The target is a glyoxalase/bleomycin resistance/dioxygenase family protein from Zooshikella.

Target sequence: MNQPDFSLHHVALTCRNLEKQQQFYEKLGFNLQRRYSDAHCSIIHMLLGSFCLEMFVFTESASPILEPKPLAQHLKQPGWQHIALKVSDLLAAREWFINEHGLIPSEIQQGRTGIQYFFIQDPEENYVEIIQA

Starting antibody Fv, numbered sequentially along each chain: VH: DVQLQESGPSLVKPSQTLSLTCSVTGDSSKVPSLSWIRKFPGNRLEYMGYVLEDGSSGYNPSLKSRISITRDTSKNQYYLDLNSVTTEDTATYYCANLAPYYWGQGTLVTVSA VL: DIVLTQSPATLSVTPGNSVSLSCRASQSVSEELHWYQQKSHESPRLLIKFASRLVSGIPSRFSGSGSGTDFTLSINSVETEDFGMYFCQQRYKDLWTFGGGTKLEIK

This is the structural model for those sequences.
Amino acid sequence: MNQPDFSLHHVALTCRNLEKQQQFYEKLGFNLQRRYSDAHCSIIHMLLGSFCLEMFVFTESASPILEPKPLAQHLKQPGWQHIALKVSDLLAAREWFINEHGLIPSEIQQGRTGIQYFFIQDPEENYVEIIQA
Amino acid sequence: DVQLQESGPSLVKPSQTLSLTCSVTGDSSKVPSLSWIRKFPGNRLEYMGYVLEDGSSGYNPSLKSRISITRDTSKNQYYLDLNSVTTEDTATYYCANLAPYYWGQGTLVTVSA
Amino acid sequence: DIVLTQSPATLSVTPGNSVSLSCRASQSVSEELHWYQQKSHESPRLLIKFASRLVSGIPSRFSGSGSGTDFTLSINSVETEDFGMYFCQQRYKDLWTFGGGTKLEIK
């Protein structure tokens, strides 16, 4: 039996404020590809190159009682963790986030695989990893 | 082109609250977050803290019980409140972007009886 | 807190000579060490970012080196306009801190 010809399409997340999420990822170079809206939900697809990020908001979303975890504790929680975006100059990117986004990224660290990285959080406190390969 | 300008009292009595305003004019998109920095008479610089675009703040631990940095988004104004001042709070106070590299001109505040 | 110790506190130099200013961090700041100049009656000006990257518009007689805990700002052939205060700043770990400064003065 032949394996199906899988290919990557998207990753998804549910949001509370789609407008703030869209604005944040637009500053990272994502472009709105598609939007859908009805009485129950809104959905957007945003592209960075071939990578598609699908974001939902539901009109009846309950506000869960969730406390954000520090990165180290978050990484130990089983499940999907974060997306990673690559840049050519990690120091310049970190300064760019500070100055053009007005946020404080994590410290630059070297991963166990030798890749340097830092983390930021989107407006809904999801972690986004920035790496230099 | 962006300009930052500090304003507030030049003389404050001990135990009072020092309150300063930073007004951002011109291309305010170049200052999405704002920091306060002070220079003491001995030329030492101290990063006091910041307020981010999302309204969250971070403060120097030595000041954390006495400092508040806030923003009024409708006015492009930022505020520094420093409670219970002493003569050791005499300094030139600057507002700046986060890094910083856009700086206000600075305002000298003297704390004296 | 990361403490930045600058030495010397004051450095007297004749224009045309070269100088080096030291900044030492109490713990590693990787390459997140930045240098500022402040002349009398002016706000600070960024000279060097990331230890060694010269900011656009700053004269090439300024250079920086170092990583981790030991950093140096060098001025080749000091000019009269270079006199003033020099500060290092770390942006590695929040909250960011400045060094105590080095005063560069004539003679």
């Amino acid at each position: 039996m032949n394996q199906p010809d899988f290919s990557l399409h998207h990753v998804a997340l549910t949001c509370r404020n789609l407008e703030k999420q869209q604005q944040f990822y637009e500053k990272l170079g994502f472009n709105l590809q598609r939007r859908y809206s009805d009485a129950h939900c809104s959905i957007i697809h945003m592209l960075l190159g071939s990578f598609c990020l699908e974001m939902f908001v539901f009109t009846e979303s309950a506000s869960p009682i969730l406390e954000p975890k520090p990165l180290a504790q978050h990484l130990k929680q089983p499940g999907w963790q974060h997306i990673a975006l690559k840049v050519s100059d990690l120091l310049a990117a970190r300064e760019w986030f500070i100055n053009e986004h007005g946020l404080i990224p994590s410290e630059i660290q070297q991963g166990r695989t030798g890749i340097q990285y830092f983390f930021i959080q989107d407006p809904e406190e999801n972690y986004v990893e920035i790496i230099q390969a | 082109d962006v300009q930052l300008q500090e304003s507030g009292p030049s003389l404050v009595k001990p135990s009072q609250t020092l309150s300063l305003t930073c007004s951002v004019t011109g291309d305010s998109s170049k200052v999405p977050s704002l920091s306060w920095i002070r220079k003491f008479p001995g030329n030492r610089l101290e990063y006091m803290g910041y307020v981010l675009e999302d309204g969250s703040s971070g403060y120097n631990p030595s000041l954390k019980s006495r400092i508040s940095i806030t923003r009024d988004t409708s006015k492009n104004q930022y505020y520094l409140d420093l409670n219970s001042v002493t003569t050791e709070d005499t300094a030139t106070y600057y507002c700046a972007n986060l890094a910083p590299y856009y700086w206000g001109q600075g305002t000298l505040v003297t704390v004296s009886a | 807190d990361i403490v930045l110790t600058q030495s010397p506190a004051t450095l007297s130099v004749t224009p045309g000579n070269s100088v080096s200013l030291s900044c030492r961090a109490s713990q590693s700041v990787s390459e997140e060490l930045h240098w500022y100049q402040q002349k009398s009656h002016e706000s600070p000006r960024l000279l060097i970012k990331f230890a060694s990257r010269l900011v656009s518009g700053i004269p090439s007689r300024f250079s920086g080196s170092g990583s981790g805990t030991d950093f140096t700002l060098s001025i080749n052939s000091v000019e009269t306009e270079d006199f003033g205060m020099y500060f290092c700043q770390q942006r590695y770990k929040d909250l960011w801190t400045f060094g105590g400064g080095t005063k560069l003065e004539i003679k």

All structures and binding outcomes here are computed, not measured.

## Step 1: Heavy-chain 53 and 98

How does heavy-chain Glu53→Gly/Leu98→Lys compare with the starting design, the first reference?

Prediction: Computed binding goes down sharply. In the reference, Glu53 only grazes the target, while Leu98 in CDR-H3 packs against target Ile98, Gly102 and Ile104. A charge probably suits that nonpolar patch poorly, but the variant has no reliable pose.

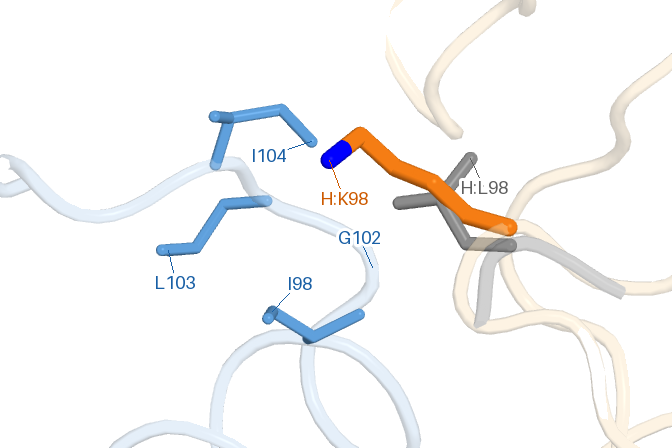
Heavy-chain Leu98→Lys overlaid on the earlier pose near target Ile98, Gly102 and Ile104, with old side chain gray, new orange and target blue. These views use one predicted model apiece and draw its polar contacts as dashes; the text goes by what most predictions agree on, which may be fewer bonds.

## Step 2: CDR-H2 and CDR-L1

What follows from heavy-chain Asp54→Asn/Ser56→Arg with light-chain Glu32→Leu?

Prediction: Predicted binding is improved, making this the reference. Arg56 gains a salt bridge to target Glu125. Leu32 trades a salt bridge with target Arg94 for nonpolar contact with Ile108, still touching Leu91. Either could help; position 54 makes no steady contact.

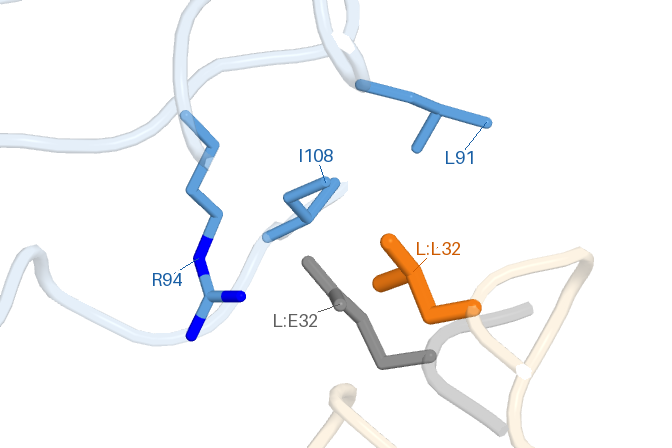
Light-chain Glu32→Leu beside target Leu91, Arg94 and Ile108.

## Step 3: Two amides in CDR-L3

What does light-chain Arg91→Asn/Tyr92→Gln do?

Prediction: It gives a predicted gain and becomes the reference. Asn91 keeps a backbone hydrogen bond to target Arg94 but drops the salt bridge to Glu95, which light-chain Lys49 now pairs with. Where Tyr92 made only glancing contact, Gln92 packs against target Glu107 and hydrogen-bonds with Arg94 and the Ile108 backbone.

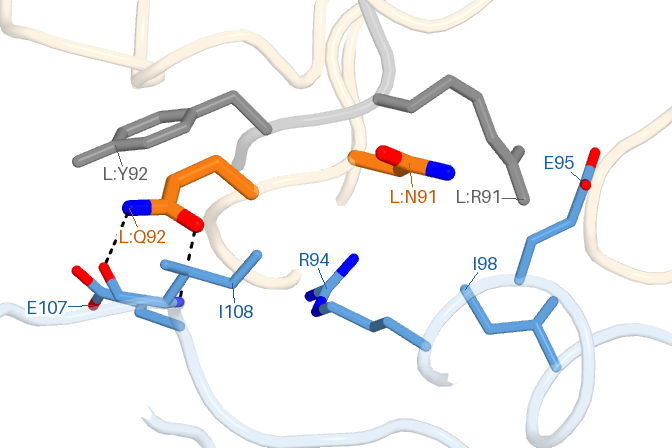
Light-chain Arg91→Asn/Tyr92→Gln near target Arg94, Glu95, Glu107 and Ile108.

## Step 4: Two aromatic rings

How does heavy-chain Tyr50→Ala with light-chain Phe50→Pro fare?

Prediction: It is a much poorer predicted binder. Ala50 loses the tyrosine's contact with target Ile104. Pro50 reaches only Leu91 of the target helix, where phenylalanine also covered Ala92 and Glu95. The lost packing is a likely cause.

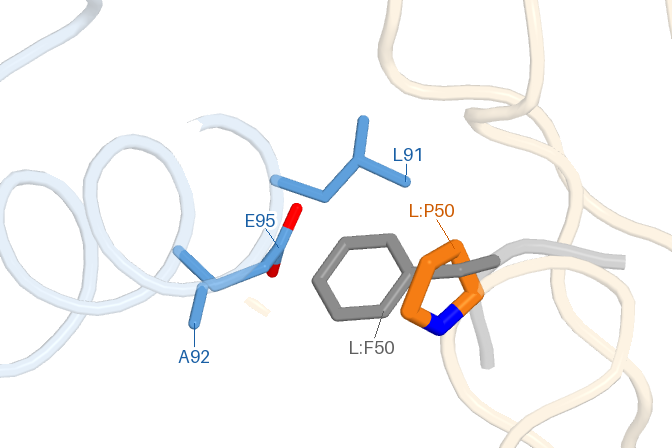
Light-chain Phe50→Pro beside target Leu91, Ala92 and Glu95.

## Step 5: Three CDRs

What about heavy-chain Glu53→Lys with light-chain Leu32→Ala/Gln92→Leu?

Prediction: A large predicted loss follows. Short Ala32 gives up leucine's packing against target Leu91, Arg94 and Ile108. Leu92 loses the hydrogen bond to the Ile108 backbone and the Glu107 contact. Lys53, like glutamate, hardly reaches the target.

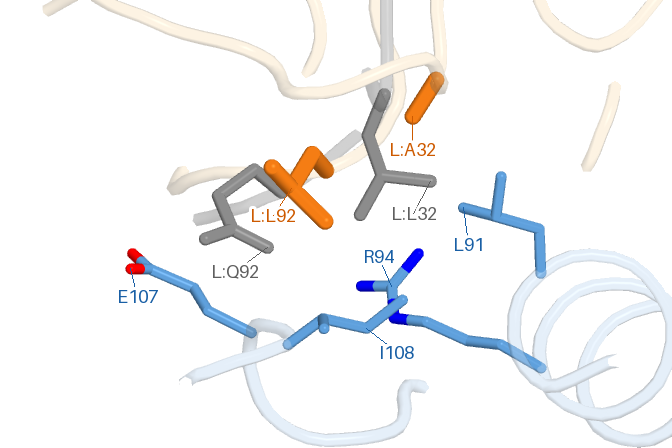
Light-chain Leu32→Ala/Gln92→Leu near target Leu91, Arg94, Glu107 and Ile108.

## Step 6: CDR-H2 and CDR-L3

And heavy-chain Glu53→Tyr with light-chain Gln92→Leu/Asp94→Gln?

Prediction: Predicted binding is essentially unchanged, so the reference stays. Tyr53 adds packing against target His101 and Leu103, and Gln94 touches Ile104 as aspartate did. Leu92 again lacks the Ile108 hydrogen bond, suggesting that step 5's loss owes more to its other substitutions.

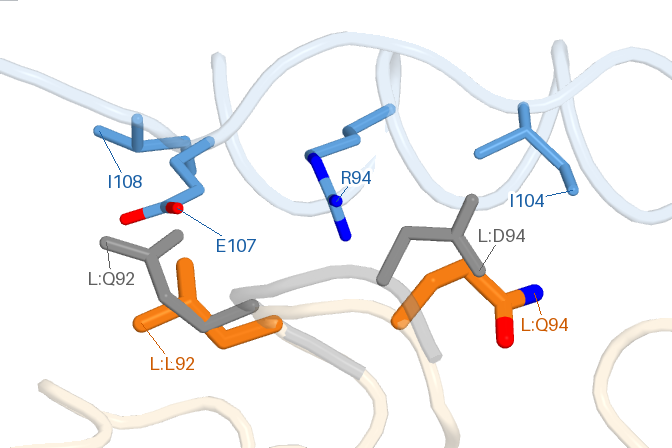
Light-chain Gln92→Leu/Asp94→Gln near target Arg94, Ile104, Glu107 and Ile108.

## Step 7: Light-chain 91 and 92

What is the effect of light-chain Asn91→Gln/Gln92→Tyr?

Prediction: The pair is expected to reduce affinity. Gln91 preserves its backbone bond to target Arg94, but Tyr92 retains only the Glu107 contact. Both glutamine and leucine at 92 allow a backbone bond to Arg94, so the ring may fit less well.

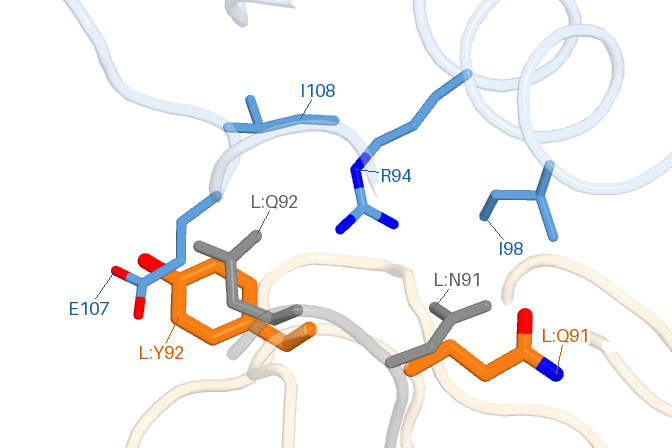
Light-chain Asn91→Gln/Gln92→Tyr near target Arg94, Glu107 and Ile108.

## Step 8: Heavy-chain 33 and 98

What happens with heavy-chain Ser33→Thr/Leu98→Glu?

Prediction: Computed binding goes down steeply. The hydroxyl at 33 switches its hydrogen bond from the backbone of target Gly102 to that of Ile98. Glu98 loses leucine's packing against both residues and only brushes Asn99, plausibly because a carboxylate is costly to bury.

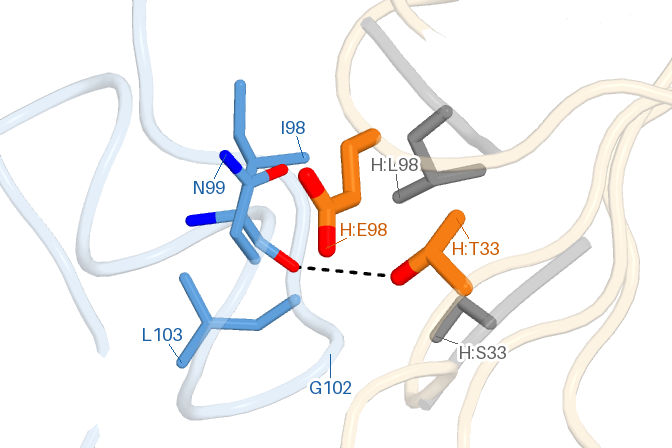
Heavy-chain Ser33→Thr/Leu98→Glu near target Ile98, Asn99 and Gly102, with the old binder overlaid on the new pose.

## Step 9: CDR-H1 and CDR-L1

What comes of heavy-chain Ser33→Ala with light-chain Glu31→Gln?

Prediction: This is a better predicted binder and the new reference. Ala33 still touches target Gly102 but cannot hydrogen-bond to it. Heavy-chain Glu53 now bonds backbone to backbone with Gly102 and packs against it and His101, so losing the hydroxyl may let the loops settle closer. Gln31 keeps its contact with target Leu91, without the charge.

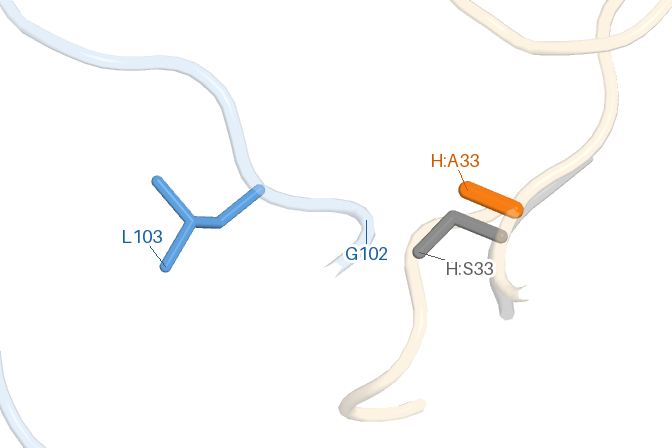
Heavy-chain Ser33→Ala beside target Gly102 and Leu103.

## Step 10: Heavy-chain 53 and light-chain 96

Does heavy-chain Glu53→Ser with light-chain Trp96→Phe matter?

Prediction: Computed binding holds level, and the reference stands. Ser53 keeps the backbone bond and adds hydrogen bonds to the backbones of target His101 and Gly102. The smaller Phe96 ring retains target Ile104 but loses Ile98.

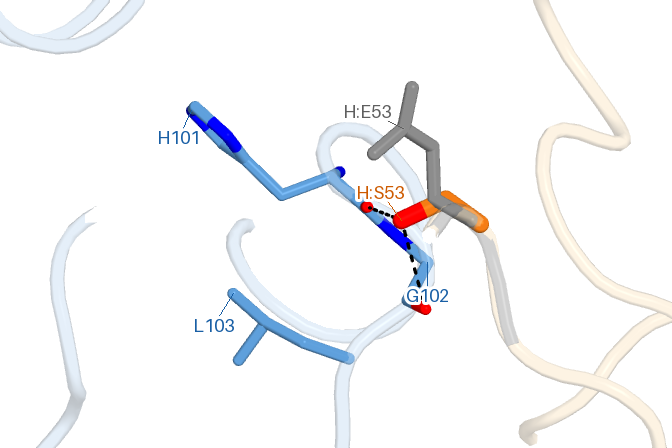
Heavy-chain Glu53→Ser beside target His101 and Gly102.

## Step 11: Heavy-chain 34 and light-chain 96

What if light-chain Trp96→Phe accompanies heavy-chain Leu34→Val?

Prediction: Again predicted binding is about the same, and neither is kept. Position 34 makes no steady target contact either way. Phe96 once more loses target Ile98, so a ring reaching Ile104 appears sufficient.

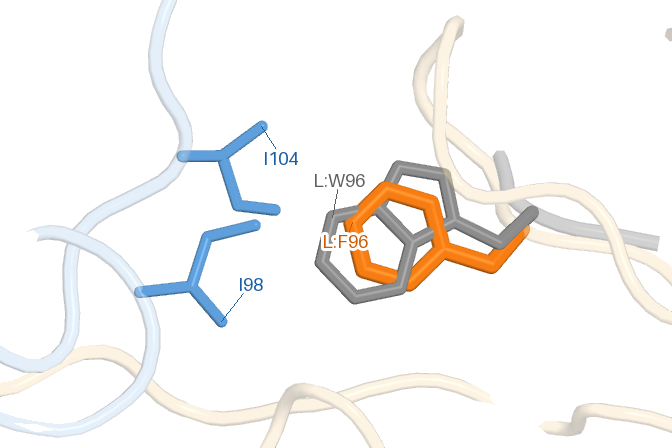
Light-chain Trp96→Phe beside target Ile98 and Ile104.

## Step 12: CDR-H3

How does heavy-chain Ala99→Leu/Tyr101→Thr compare?

Prediction: There is no clear predicted change, leaving the reference in place. Leu99 packs against target Glu95 and Ile98, extending beyond alanine's reach. Thr101 forfeits tyrosine's hydrogen bond to Glu95 and its packing against Glu95 and Asn99. The effects may cancel.

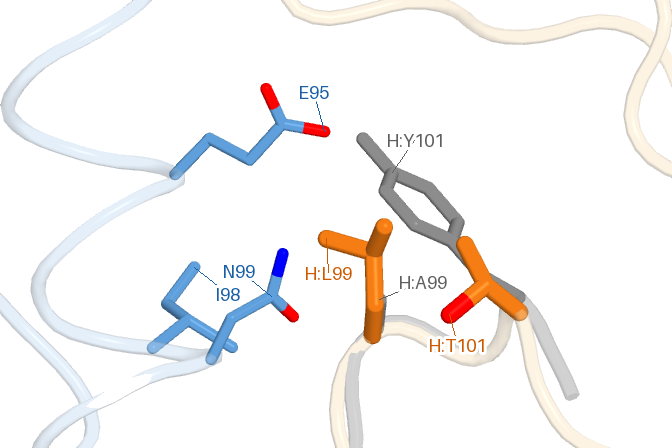
Heavy-chain Ala99→Leu/Tyr101→Thr near target Glu95, Ile98 and Asn99.

## Step 13: Light-chain 32 and 93

Where does light-chain Leu32→Glu/Lys93→Tyr lead?

Prediction: Predicted binding is greatly reduced. Glu32 restores the salt bridge to target Arg94 but loses packing against Arg94 and Ile108. Tyr93 touches target Glu107 as lysine did, minus the complementary charge. With steps 2 and 5, this suggests that 32 needs nonpolar bulk.

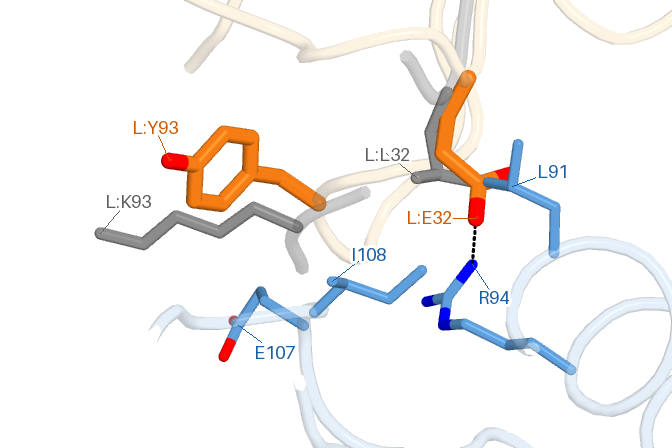
Light-chain Leu32→Glu/Lys93→Tyr near target Leu91, Arg94, Glu107 and Ile108.

## Step 14: Light-chain 53 and 91

What does light-chain Arg53→Lys/Asn91→Ser bring?

Prediction: Computed binding is roughly unchanged, so the reference remains. Lys53 loses arginine's salt bridge to target Asp89 and its contact with Leu91, which therefore look dispensable. Ser91 keeps the backbone bond to target Arg94.

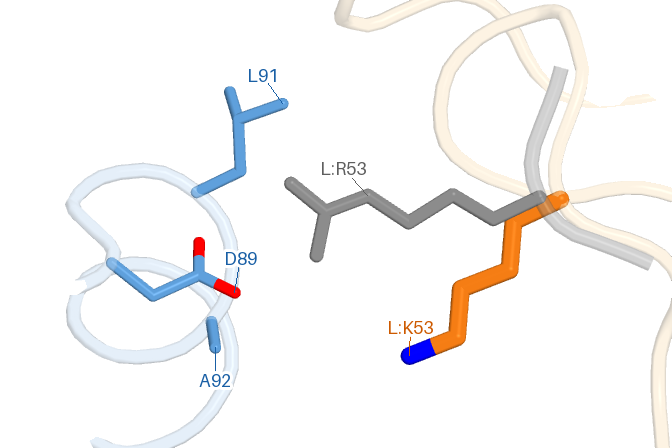
Light-chain Arg53→Lys near target Asp89 and Leu91.

## Step 15: CDR-H3 and CDR-L3

How does heavy-chain Leu98→Tyr with light-chain Lys93→Glu perform?

Prediction: It is expected to reduce affinity greatly. Tyr98 keeps target Ile98 but exchanges Gly102 and Leu103 for Ile104, and heavy-chain Glu53 loses its hold on target His101 and Gly102. Glu93 puts a negative charge beside target Glu107. Bulk, repulsion or both may be responsible.

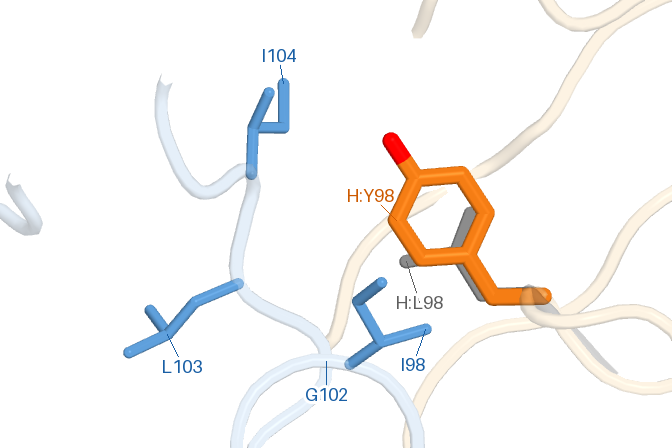
Heavy-chain Leu98→Tyr near target Ile98, Gly102, Leu103 and Ile104.

## Step 16: Heavy-chain 98, light-chain 50 and 91

What results from heavy-chain Leu98→Met with light-chain Phe50→Ser/Asn91→Lys?

Prediction: Computed binding goes far down. Met98 holds target Ile98 but loses Gly102 and Leu103, and Ser50 loses the ring's contact with target Glu95. Lys91 adds a salt bridge to Glu95, apparently too little to offset the lost packing.

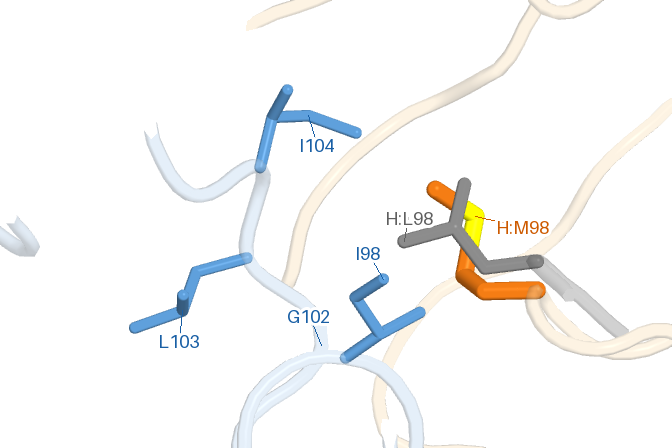
Heavy-chain Leu98→Met near target Ile98, Gly102 and Leu103.

## The resulting design

The best design comes from step 9 and carries heavy-chain Ser33→Ala/Asp54→Asn/Ser56→Arg and light-chain Glu31→Gln/Glu32→Leu/Arg91→Asn/Tyr92→Gln. It is a far better predicted binder than the start, with moderate confidence in its modelled interface.

Final sequences: VH: DVQLQESGPSLVKPSQTLSLTCSVTGDSSKVPALSWIRKFPGNRLEYMGYVLENGRSGYNPSLKSRISITRDTSKNQYYLDLNSVTTEDTATYYCANLAPYYWGQGTLVTVSA VL: DIVLTQSPATLSVTPGNSVSLSCRASQSVSQLLHWYQQKSHESPRLLIKFASRLVSGIPSRFSGSGSGTDFTLSINSVETEDFGMYFCQQNQKDLWTFGGGTKLEIK

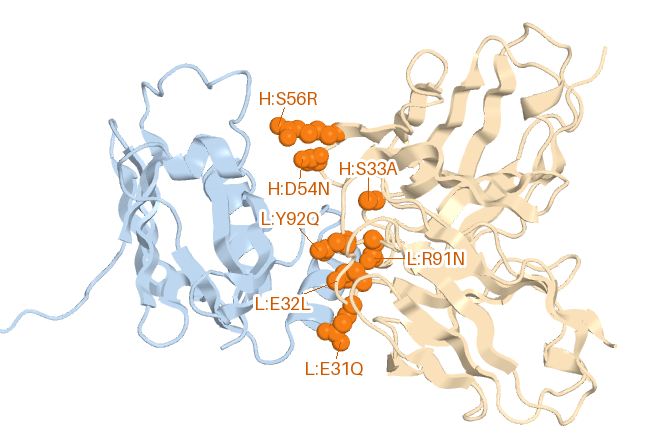
The final complex, with target pale blue, binder pale orange and side chains that differ from the start as orange spheres.

## What the predictions favor

Substitutions always come in groups, so single-position preferences are inferred. The predictions favor nonpolar packing along the target's helix and the following loop: leucine at light-chain 32 against target Leu91, Arg94 and Ile108, and leucine at heavy-chain 98 against target Ile98, Gly102 and Leu103. They also favor aromatic rings at light-chain 50, over target Leu91 and Glu95, and at heavy-chain 50 and light-chain 96, over target Ile104.

Around these, they favor alanine at heavy-chain 33 beside target Gly102, arginine at heavy-chain 56 facing target Glu125, and lysine at light-chain 93 near target Glu107. Asparagine or serine at light-chain 91 and glutamine at 92 support backbone bonds to target Arg94.

They argue against replacing heavy-chain Leu98, especially with a charge, shrinking light-chain Leu32 or either residue 50, placing an acid beside target Glu107, and giving up packing to gain a salt bridge.